Fitting a minibinder to the strands and loops of a cupin

The site on the ChrR-like cupin domain-containing protein from an unclassified Paraburkholderia posed a mixed chemical problem. Its strands and loops presented backbone groups that needed hydrogen-bond partners, alongside nonpolar patches and charges of both signs. An 85-residue minibinder was mutated against this surface, each step starting from the best design so far, the incumbent. All structures and binding effects described here were computed, not measured.

Target sequence: MLIKRQTETEWIEAGVPGVQNAILWGTKQGDGGHLTRFEANARAPRHSHVGAWEQIYVVQGHLKLGGIDIRTGDTVYSQGDDEHDAVAIEETIVLVTHHGGTQPGE

Starting binder sequence: SLEERAEELAKELRKLAKRIKKKSNLKSAFANVYFLENTGRFLVSLYVHSAKTGRGKWRYLYVDPEKNDEEKIIRIVRREFRKMQ

The two are predicted to dock like this:
């Protein structure tokens, strides 16, 4: 069992302006969980995860995904060919769970 | 420590991402490395944003640092960035 306390959260830039990630957990099989924080008005282009899918749960805030309002408590399931923009209407924190990370090398 | 290795590797991979962005048709390229205490592995997170297509791509690599030294990991990441373009 792994416990990650809220006070242990470390926000690291995600490579998109106004977006940070905080890693929660990962498996040897390529599953993982992280938090993503969007500053108000941060915009992320819609993207695919190569060979993967993800679930997004809105912990707090308001994200507009492809013109659709996603708010606190909402869940989004996404596969790699879903190509909508994401715009944070206010500061937003989401929980992201993903599958399909790879294990390169031997 | 493995945490220190991950931090130093992250710096090197971000430099690599900047070089790849300059040589390619990308709006951005970025890399991070996280140490996963529960498995002893590195999670390498890679991102590119294509200027040609306007689309982003993310890739997660779970690397065993006991089996892969930094030079090998850098080679793996360079290859993955090429695939993502």
């Amino acid at each position: 069992m792994l416990i990650k306390r809220q006070t242990e959260t470390e926000w690291i830039e995600a490579g998109v302006p106004g977006v940070q990630n905080a890693i929660l957990w990962g498996t040897k099989q390529g599953d993982g969980g992280h938090l993503t924080r969007f500053e108000a008005n941060a915009r992320a282009p819609r993207h695919s995860h190569v060979g993967a899918w993800e679930q997004i749960y809105v912990v707090q805030g308001h994200l507009k995904l492809g013109g659709i309002d996603i708010r606190t408590g909402d869940t989004v399931y996404s596969q790699g060919d879903d190509e909508h923009d994401a715009v944070a209407i206010e500061e937003t924190i989401v929980l992201v769970t993903h599958h399909g990370g790879t294990q390169p090398g031997e | 420590s493995l945490e220190e290795r991950a931090e130093e590797l992250a710096k090197e991979l971000r430099k690599l991402a900047k070089r790849i962005k300059k040589k390619s048709n990308l709006k951005s390229a970025f890399a991070n490395v996280y140490f996963l205490e529960n498995t002893g592995r590195f999670l390498v997170s890679l991102y590119v944003h294509s200027a040609k297509t306007g689309r982003g791509k993310w890739r997660y690599l779970y690397v065993d640092p006991e089996k892969n030294d930094e030079e090998k990991i850098i080679r793996i990441v360079r290859r993955e960035f090429r695939k993502m373009q």

The binder approached mainly through three strands. The first lay against target Ile12 to Gly15 and Ile23, the second reached target Val16 and Lys28, and the third ran past target His47, His49, His98 and Thr102.

The first step combined the binder mutations Ser28Ala, Tyr60Phe and Lys72Glu. Tyr60, on the third strand, lay against target His49 and His98 and shared a backbone hydrogen bond with Thr102, while Ser28 and Lys72 grazed target Gly15 and Glu106, respectively. The combination hurt predicted binding and was dropped. The variant could not be placed reliably, so its contacts offered no explanation.

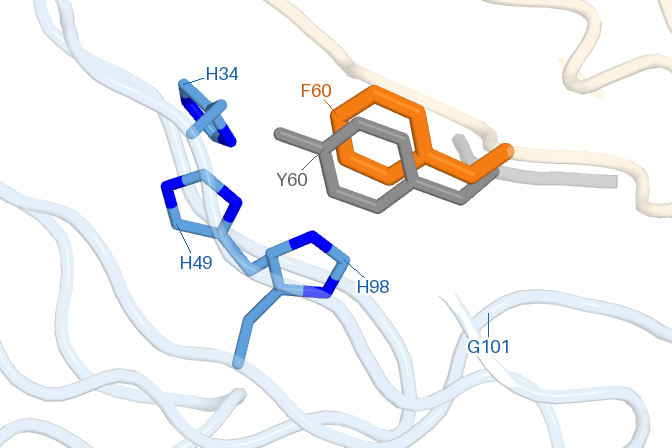
Tyr60Phe near target His34, His49 and His98, with the old side chain gray, the new one orange and target residues blue. Throughout, dashed lines are the polar contacts of just the one model drawn; the text counts only contacts that most of the models share.

Arg59Asn, on the third strand, replaced a residue that brushed target Val50 and Thr102, and Lys67Glu replaced a loop residue that just reached target Glu106. Compared with the incumbent, the pair was predicted to enhance affinity, and it was kept. Asn59 rested against target Val50 and hydrogen-bonded to Thr102, while Glu67 had no lasting contact. Binder Gly56 also gained a backbone bond to target Arg46. The shorter, neutral amide may have let the strand settle closer.

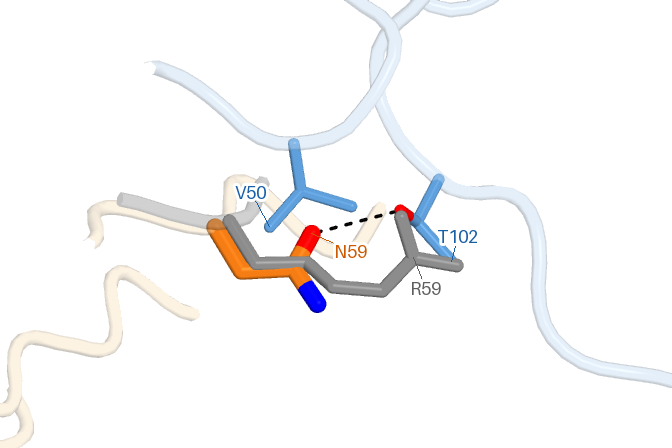
Arg59Asn beside target Val50 and Thr102.

Next came Arg14Lys, in the first helix, with Tyr60Phe. Arg14 had no steady partner, and Tyr60 touched target His98 and the Thr102 backbone. Following these mutations, the modelled complex showed improved binding, and both were retained. Lys14 formed a salt bridge with target Glu13, and Phe60 lay against target His34 and His98. Either could have supplied the gain, but the tyrosine hydroxyl appeared dispensable.

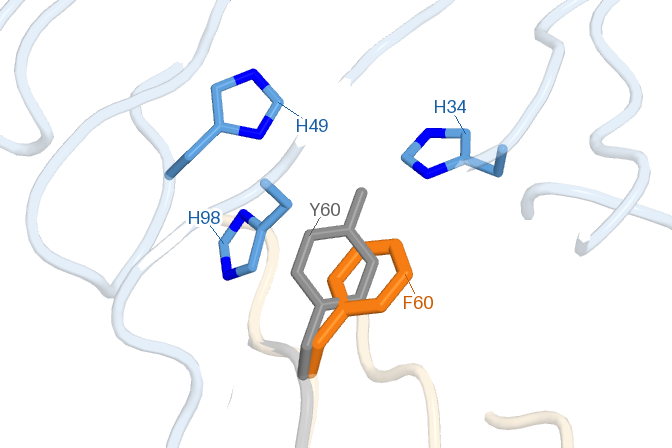
Tyr60Phe among target His34, His49 and His98.

Asn32Tyr, Asn38Gln and Lys57Trp enlarged three side chains. Asn32, on the first strand, skimmed target Ile12 and Glu13, the loop residue Asn38 touched target Leu2, and Lys57 leaned on target Val50. According to the prediction, the variant bound worse than the incumbent, which stayed. The new residues met target Ile12, Leu2 and Val50, but binder Gly56 and Trp58 lost backbone bonds to target Ser48 and Val50. Added bulk may have disturbed the strand pairing.

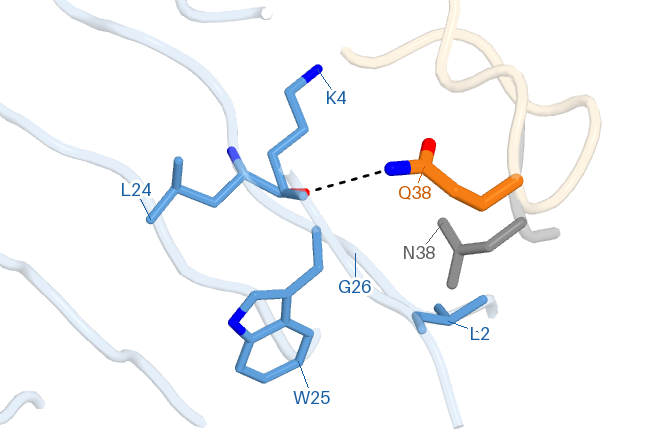
Asn38Gln near target Leu2, Lys4, Leu24 and Trp25.

The next case was Phe60Leu with Tyr62Phe, both on the third strand. Phe60 contacted target His34 and His98, and Tyr62 covered target Gly26. The pair hurt predicted binding severely and was rejected. No trustworthy arrangement of the complex emerged. Losing a flat ring against the histidines, or a hydroxyl capable of hydrogen bonding, could have been responsible.

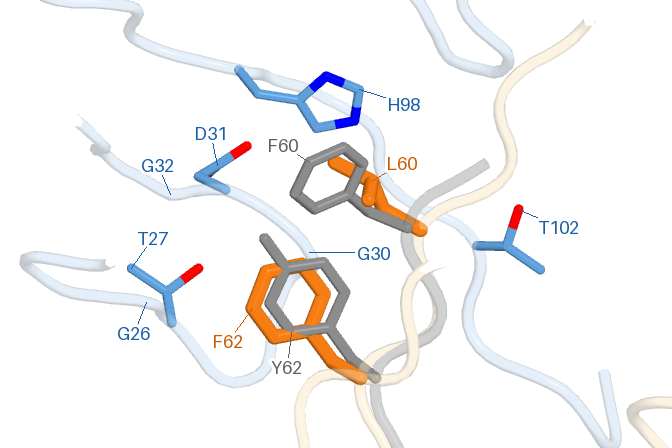
Phe60Leu and Tyr62Phe, overlaid on the earlier design's pose, near target Gly26, Asp31 and His98.

Arg41Leu and Asp64Val exchanged charges for hydrocarbon. Arg41, on the second strand, lay against target Lys28, and the loop residue Asp64 had no regular contact. Relative to the incumbent, the pair was predicted to raise affinity, and it was carried forward. Leu41 met target Thr27, Val64 met target Lys28, and binder Tyr62 gained contact with target Asp31. Removing a positive charge beside the lysine and covering its aliphatic stem were both plausible benefits.

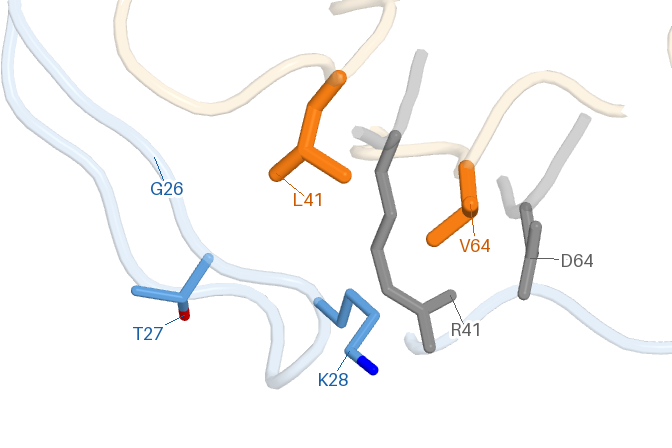
Arg41Leu and Asp64Val beside target Gly26, Thr27 and Lys28.

Phe30Tyr and Tyr47Phe added a hydroxyl on the first strand and removed one from the second. Phe30 covered target Glu13 to Gly15, and Tyr47 touched target Val16. After the exchange, computed binding was impaired, and the incumbent stood. Phe47 reached target Val16 and Pro45. Tyr30 hydrogen-bonded to the backbone of target Glu13, but binder Asn32 and Lys14 lost their links to that residue, suggesting that the new bond came at their expense.

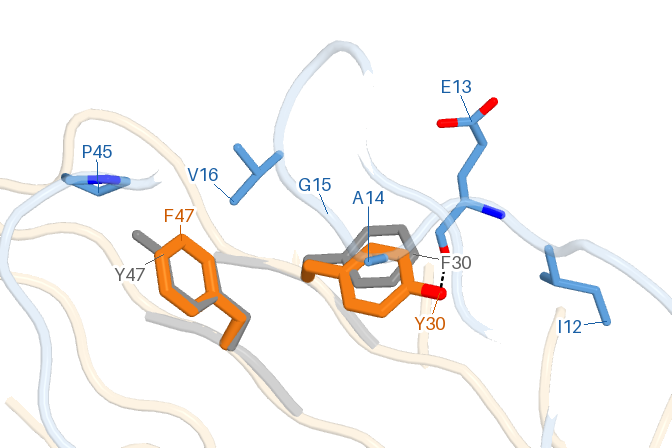
Phe30Tyr and Tyr47Phe along target Ile12 to Val16 and Pro45.

Tyr47Val removed the ring lying on target Val16, while Lys72Ser shortened a second-helix residue that then had no stable contact. The prediction had this variant binding worse than the incumbent, and it was set aside. Val47 only grazed target Ala14 and Gly15, and Ser72 found no partner. Valine was probably too short to fill the tyrosine's place.

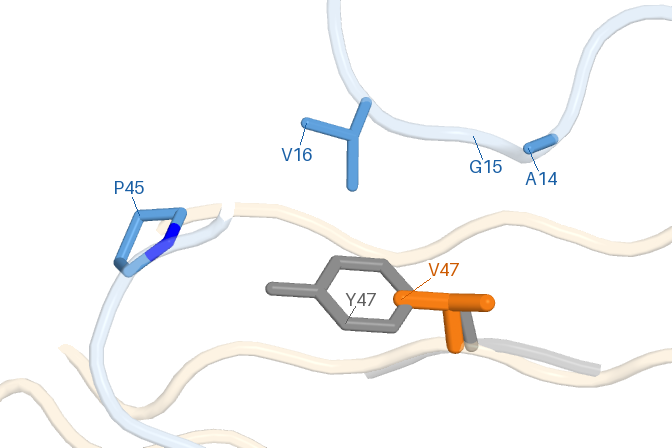
Tyr47Val near target Ala14, Gly15, Val16 and Pro45.

Another step paired Tyr34Val with Trp58Ile. Tyr34, on the first strand, hydrogen-bonded to target Lys4 and Glu10 and covered Ile12 and Ile23. Trp58, on the third, nestled among target Val16, Ala44, His47 and His49 and bonded to the Ala14 backbone. Predicted binding suffered greatly, and neither mutation was kept. Val34 scarcely reached the isoleucines. Ile58 preserved the strand pairing and histidine contacts but lost target Ala14, Val16 and Ala44. The missing indole was a plausible cause, though it was not tested alone.

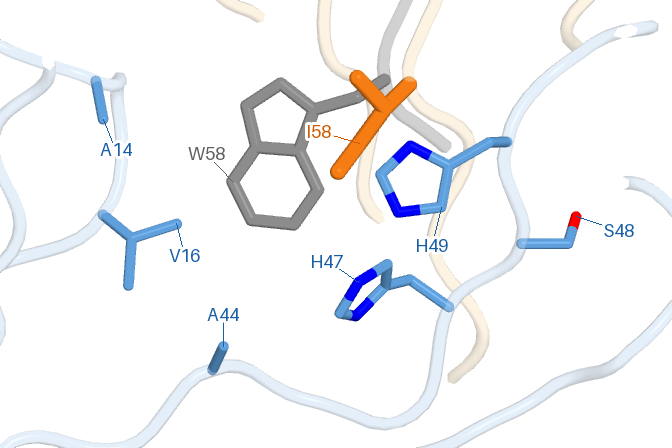
Trp58Ile among target Ala14, Val16, Ala44, His47 and His49.

Asn32Gln lengthened an amide that bonded to the backbone of target Glu13, and Lys57Phe replaced the lysine resting on target Val50. Against the incumbent, the pair was predicted to reduce affinity, and it was discarded. Gln32 touched target Ile12 without making the hydrogen bond, and Phe57 merely brushed target Ser48. The shorter amide and flexible lysine apparently fitted their partners better.

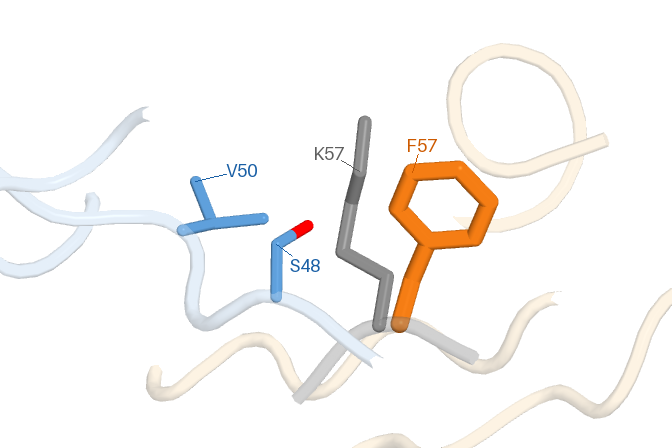
Lys57Phe beside target Ser48 and Val50.

Asn38Asp was then combined with Lys72Ser. Asn38 lightly touched target Leu2 to Lys4 and Leu24, while Lys72 had no persistent partner. With these mutations, modelled binding was essentially unchanged, and the incumbent remained. Asp38 settled against target Leu2, and Ser72 stayed free. Modest gains in packing may have offset the hydrogen bonds lost by binder Asn32 and Tyr34.

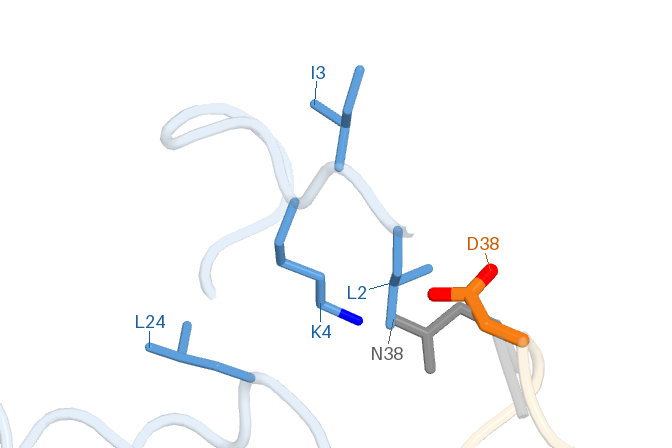
Asn38Asp near target Leu2, Ile3, Lys4 and Leu24.

Glu80Asp and Met84Ile altered the second helix, where Glu80 lay against target Thr102 and Met84 just reached target Val50. By the prediction, the variant bound far worse than the incumbent, and it was dropped. Ile84 kept its marginal contact, but Asp80 lost the threonine, perhaps through shorter reach. Binder Lys14, Asn32 and Tyr34 also lost polar links, yet the contacts did not fully explain so large a decline.

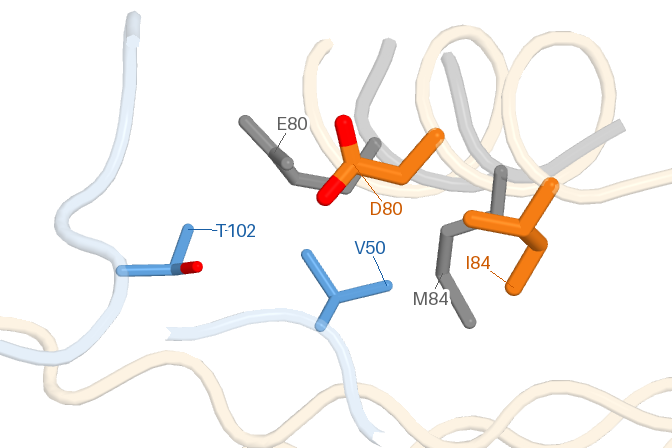
Glu80Asp and Met84Ile near target Val50 and Thr102.

Tyr34Arg with Asn38Leu came next. Tyr34 still spanned target Lys4, Glu10, Ile12 and Ile23, and Asn38 skirted target Leu2 to Lys4 and Leu24. The pair hurt predicted binding badly and was not retained. The binder's placement was too uncertain to assign contacts. A positive charge beside a lysine and two isoleucines may have been unfavorable, as may the loss of the loop's polar amide.

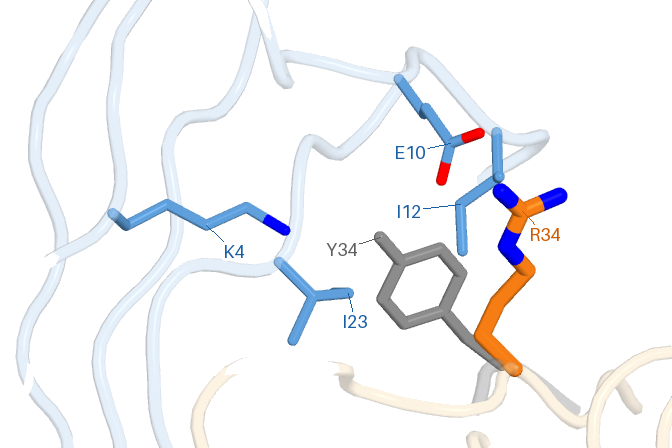
Tyr34Arg, overlaid on the earlier design's pose, near target Lys4, Glu10, Ile12 and Ile23.

Glu7Lys, Tyr34Val and Leu43Ala were introduced together. Glu7, in the first helix, had no steady contact, Tyr34 had the partners just described, and Leu43, on the second strand, touched target Ile23. Compared with the incumbent, the set was predicted to enhance affinity, and it was adopted. Lys7 remained unengaged, Val34 fitted against target Ile12 and Ile23, and Ala43 still met Ile23. Binder Phe60 newly reached target Asn21 and Ile23. Trimming both strands may have allowed a closer approach. Val34 was thus acceptable here, which cast more suspicion on the earlier Trp58Ile.

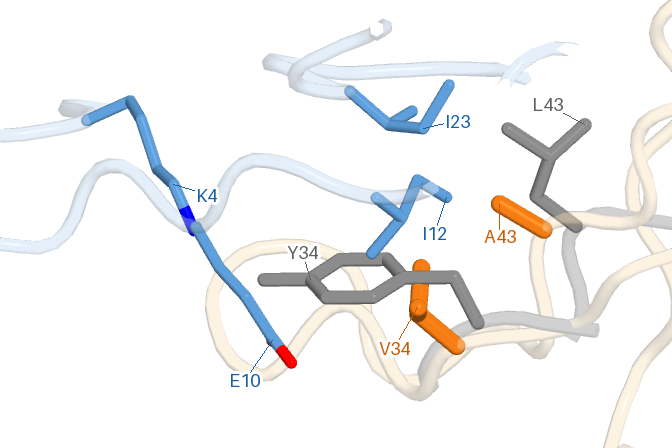
Tyr34Val and Leu43Ala near target Lys4, Glu10, Ile12 and Ile23.

Val63Ile and Arg79Glu both concerned target Pro104, which Val63 contacted from the third strand and Arg79 grazed from the second helix. Following the mutations, computed binding was about the same, and the incumbent was kept. Ile63 held the proline contact, Glu79 had no stable partner, and binder Lys14 lost its salt bridge. The proline seemed to accept either branched side chain.

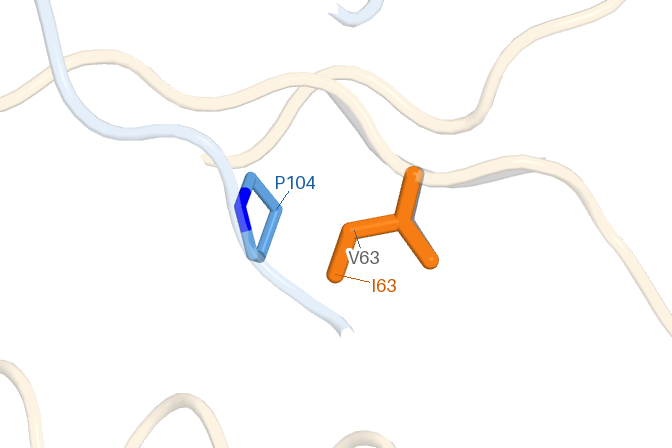
Val63Ile beside target Pro104.

Arg5Lys, Phe30Ala and His49Gln changed the first helix and the first two strands. Arg5 had no lasting contact, Phe30 covered target Glu13 to Gly15, and binder His49 rested on target Pro45. According to the prediction, the variant bound better than the incumbent, which it replaced. Lys5 stayed free, Ala30 and Gln49 made only faint contact, and the Lys14 salt bridge disappeared. However, binder Asn32 and Tyr47 gained packing against target Ile12 and Gly15, respectively. Removing the phenyl ring may have eased the fit against that loop, although the contacts explained the gain only partly.

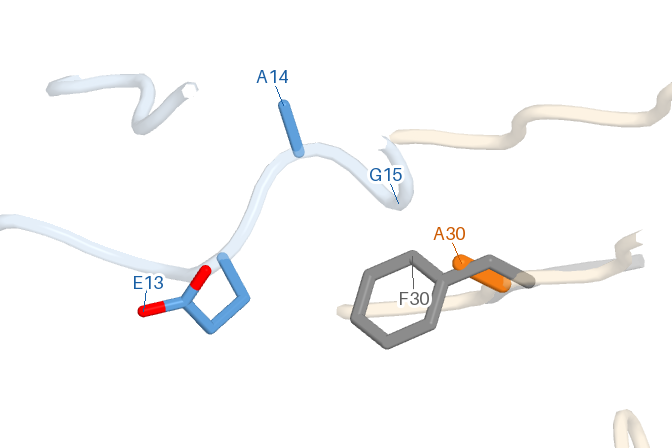
Phe30Ala beside target Glu13, Ala14 and Gly15.

This variant was the best overall and was predicted to bind far better than the starting design. It carried Arg5Lys, Glu7Lys, Arg14Lys, Phe30Ala, Tyr34Val, Arg41Leu, Leu43Ala, His49Gln, Arg59Asn, Tyr60Phe, Asp64Val and Lys67Glu.

Final binder sequence: SLEEKAKELAKELKKLAKRIKKKSNLKSAAANVVFLENTGLFAVSLYVQSAKTGRGKWNFLYVVPEENDEEKIIRIVRREFRKMQ

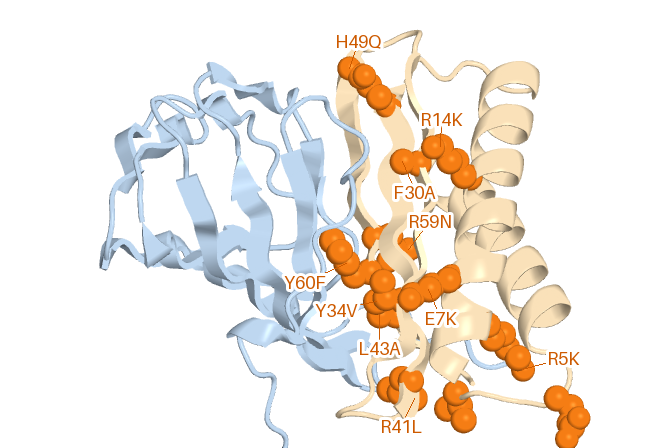
The final complex, with the target pale blue, the binder pale orange and side chains that differ from the start as orange spheres.

The predictions favored a binder whose third strand paired with the backbone of target Arg46, Ser48 and Val50 through binder Gly56 and Trp58. That strand carried much of the interface, with aromatic Trp58, Phe60 and Tyr62 against the target's histidines, flexible Lys57 on target Val50, and the short amide of Asn59 bonded to target Thr102. Aliphatic side chains at binder positions 41 and 64 suited target Thr27 and Lys28, and either valine or isoleucine at 63 suited target Pro104.

Elsewhere on the binder, the predictions favored small residues at 30, 34 and 43, asparagine at 32 for the target Glu13 backbone, tyrosine at 47 over target Val16, and glutamate at 80 against target Thr102. They disfavored variants with aliphatic replacements for the rings at 47, 58 or 60, larger residues at 32, aromatics at 57, or arginine at 34. Because the mutations came in groups, each preference remained an inference about a side chain in its surroundings.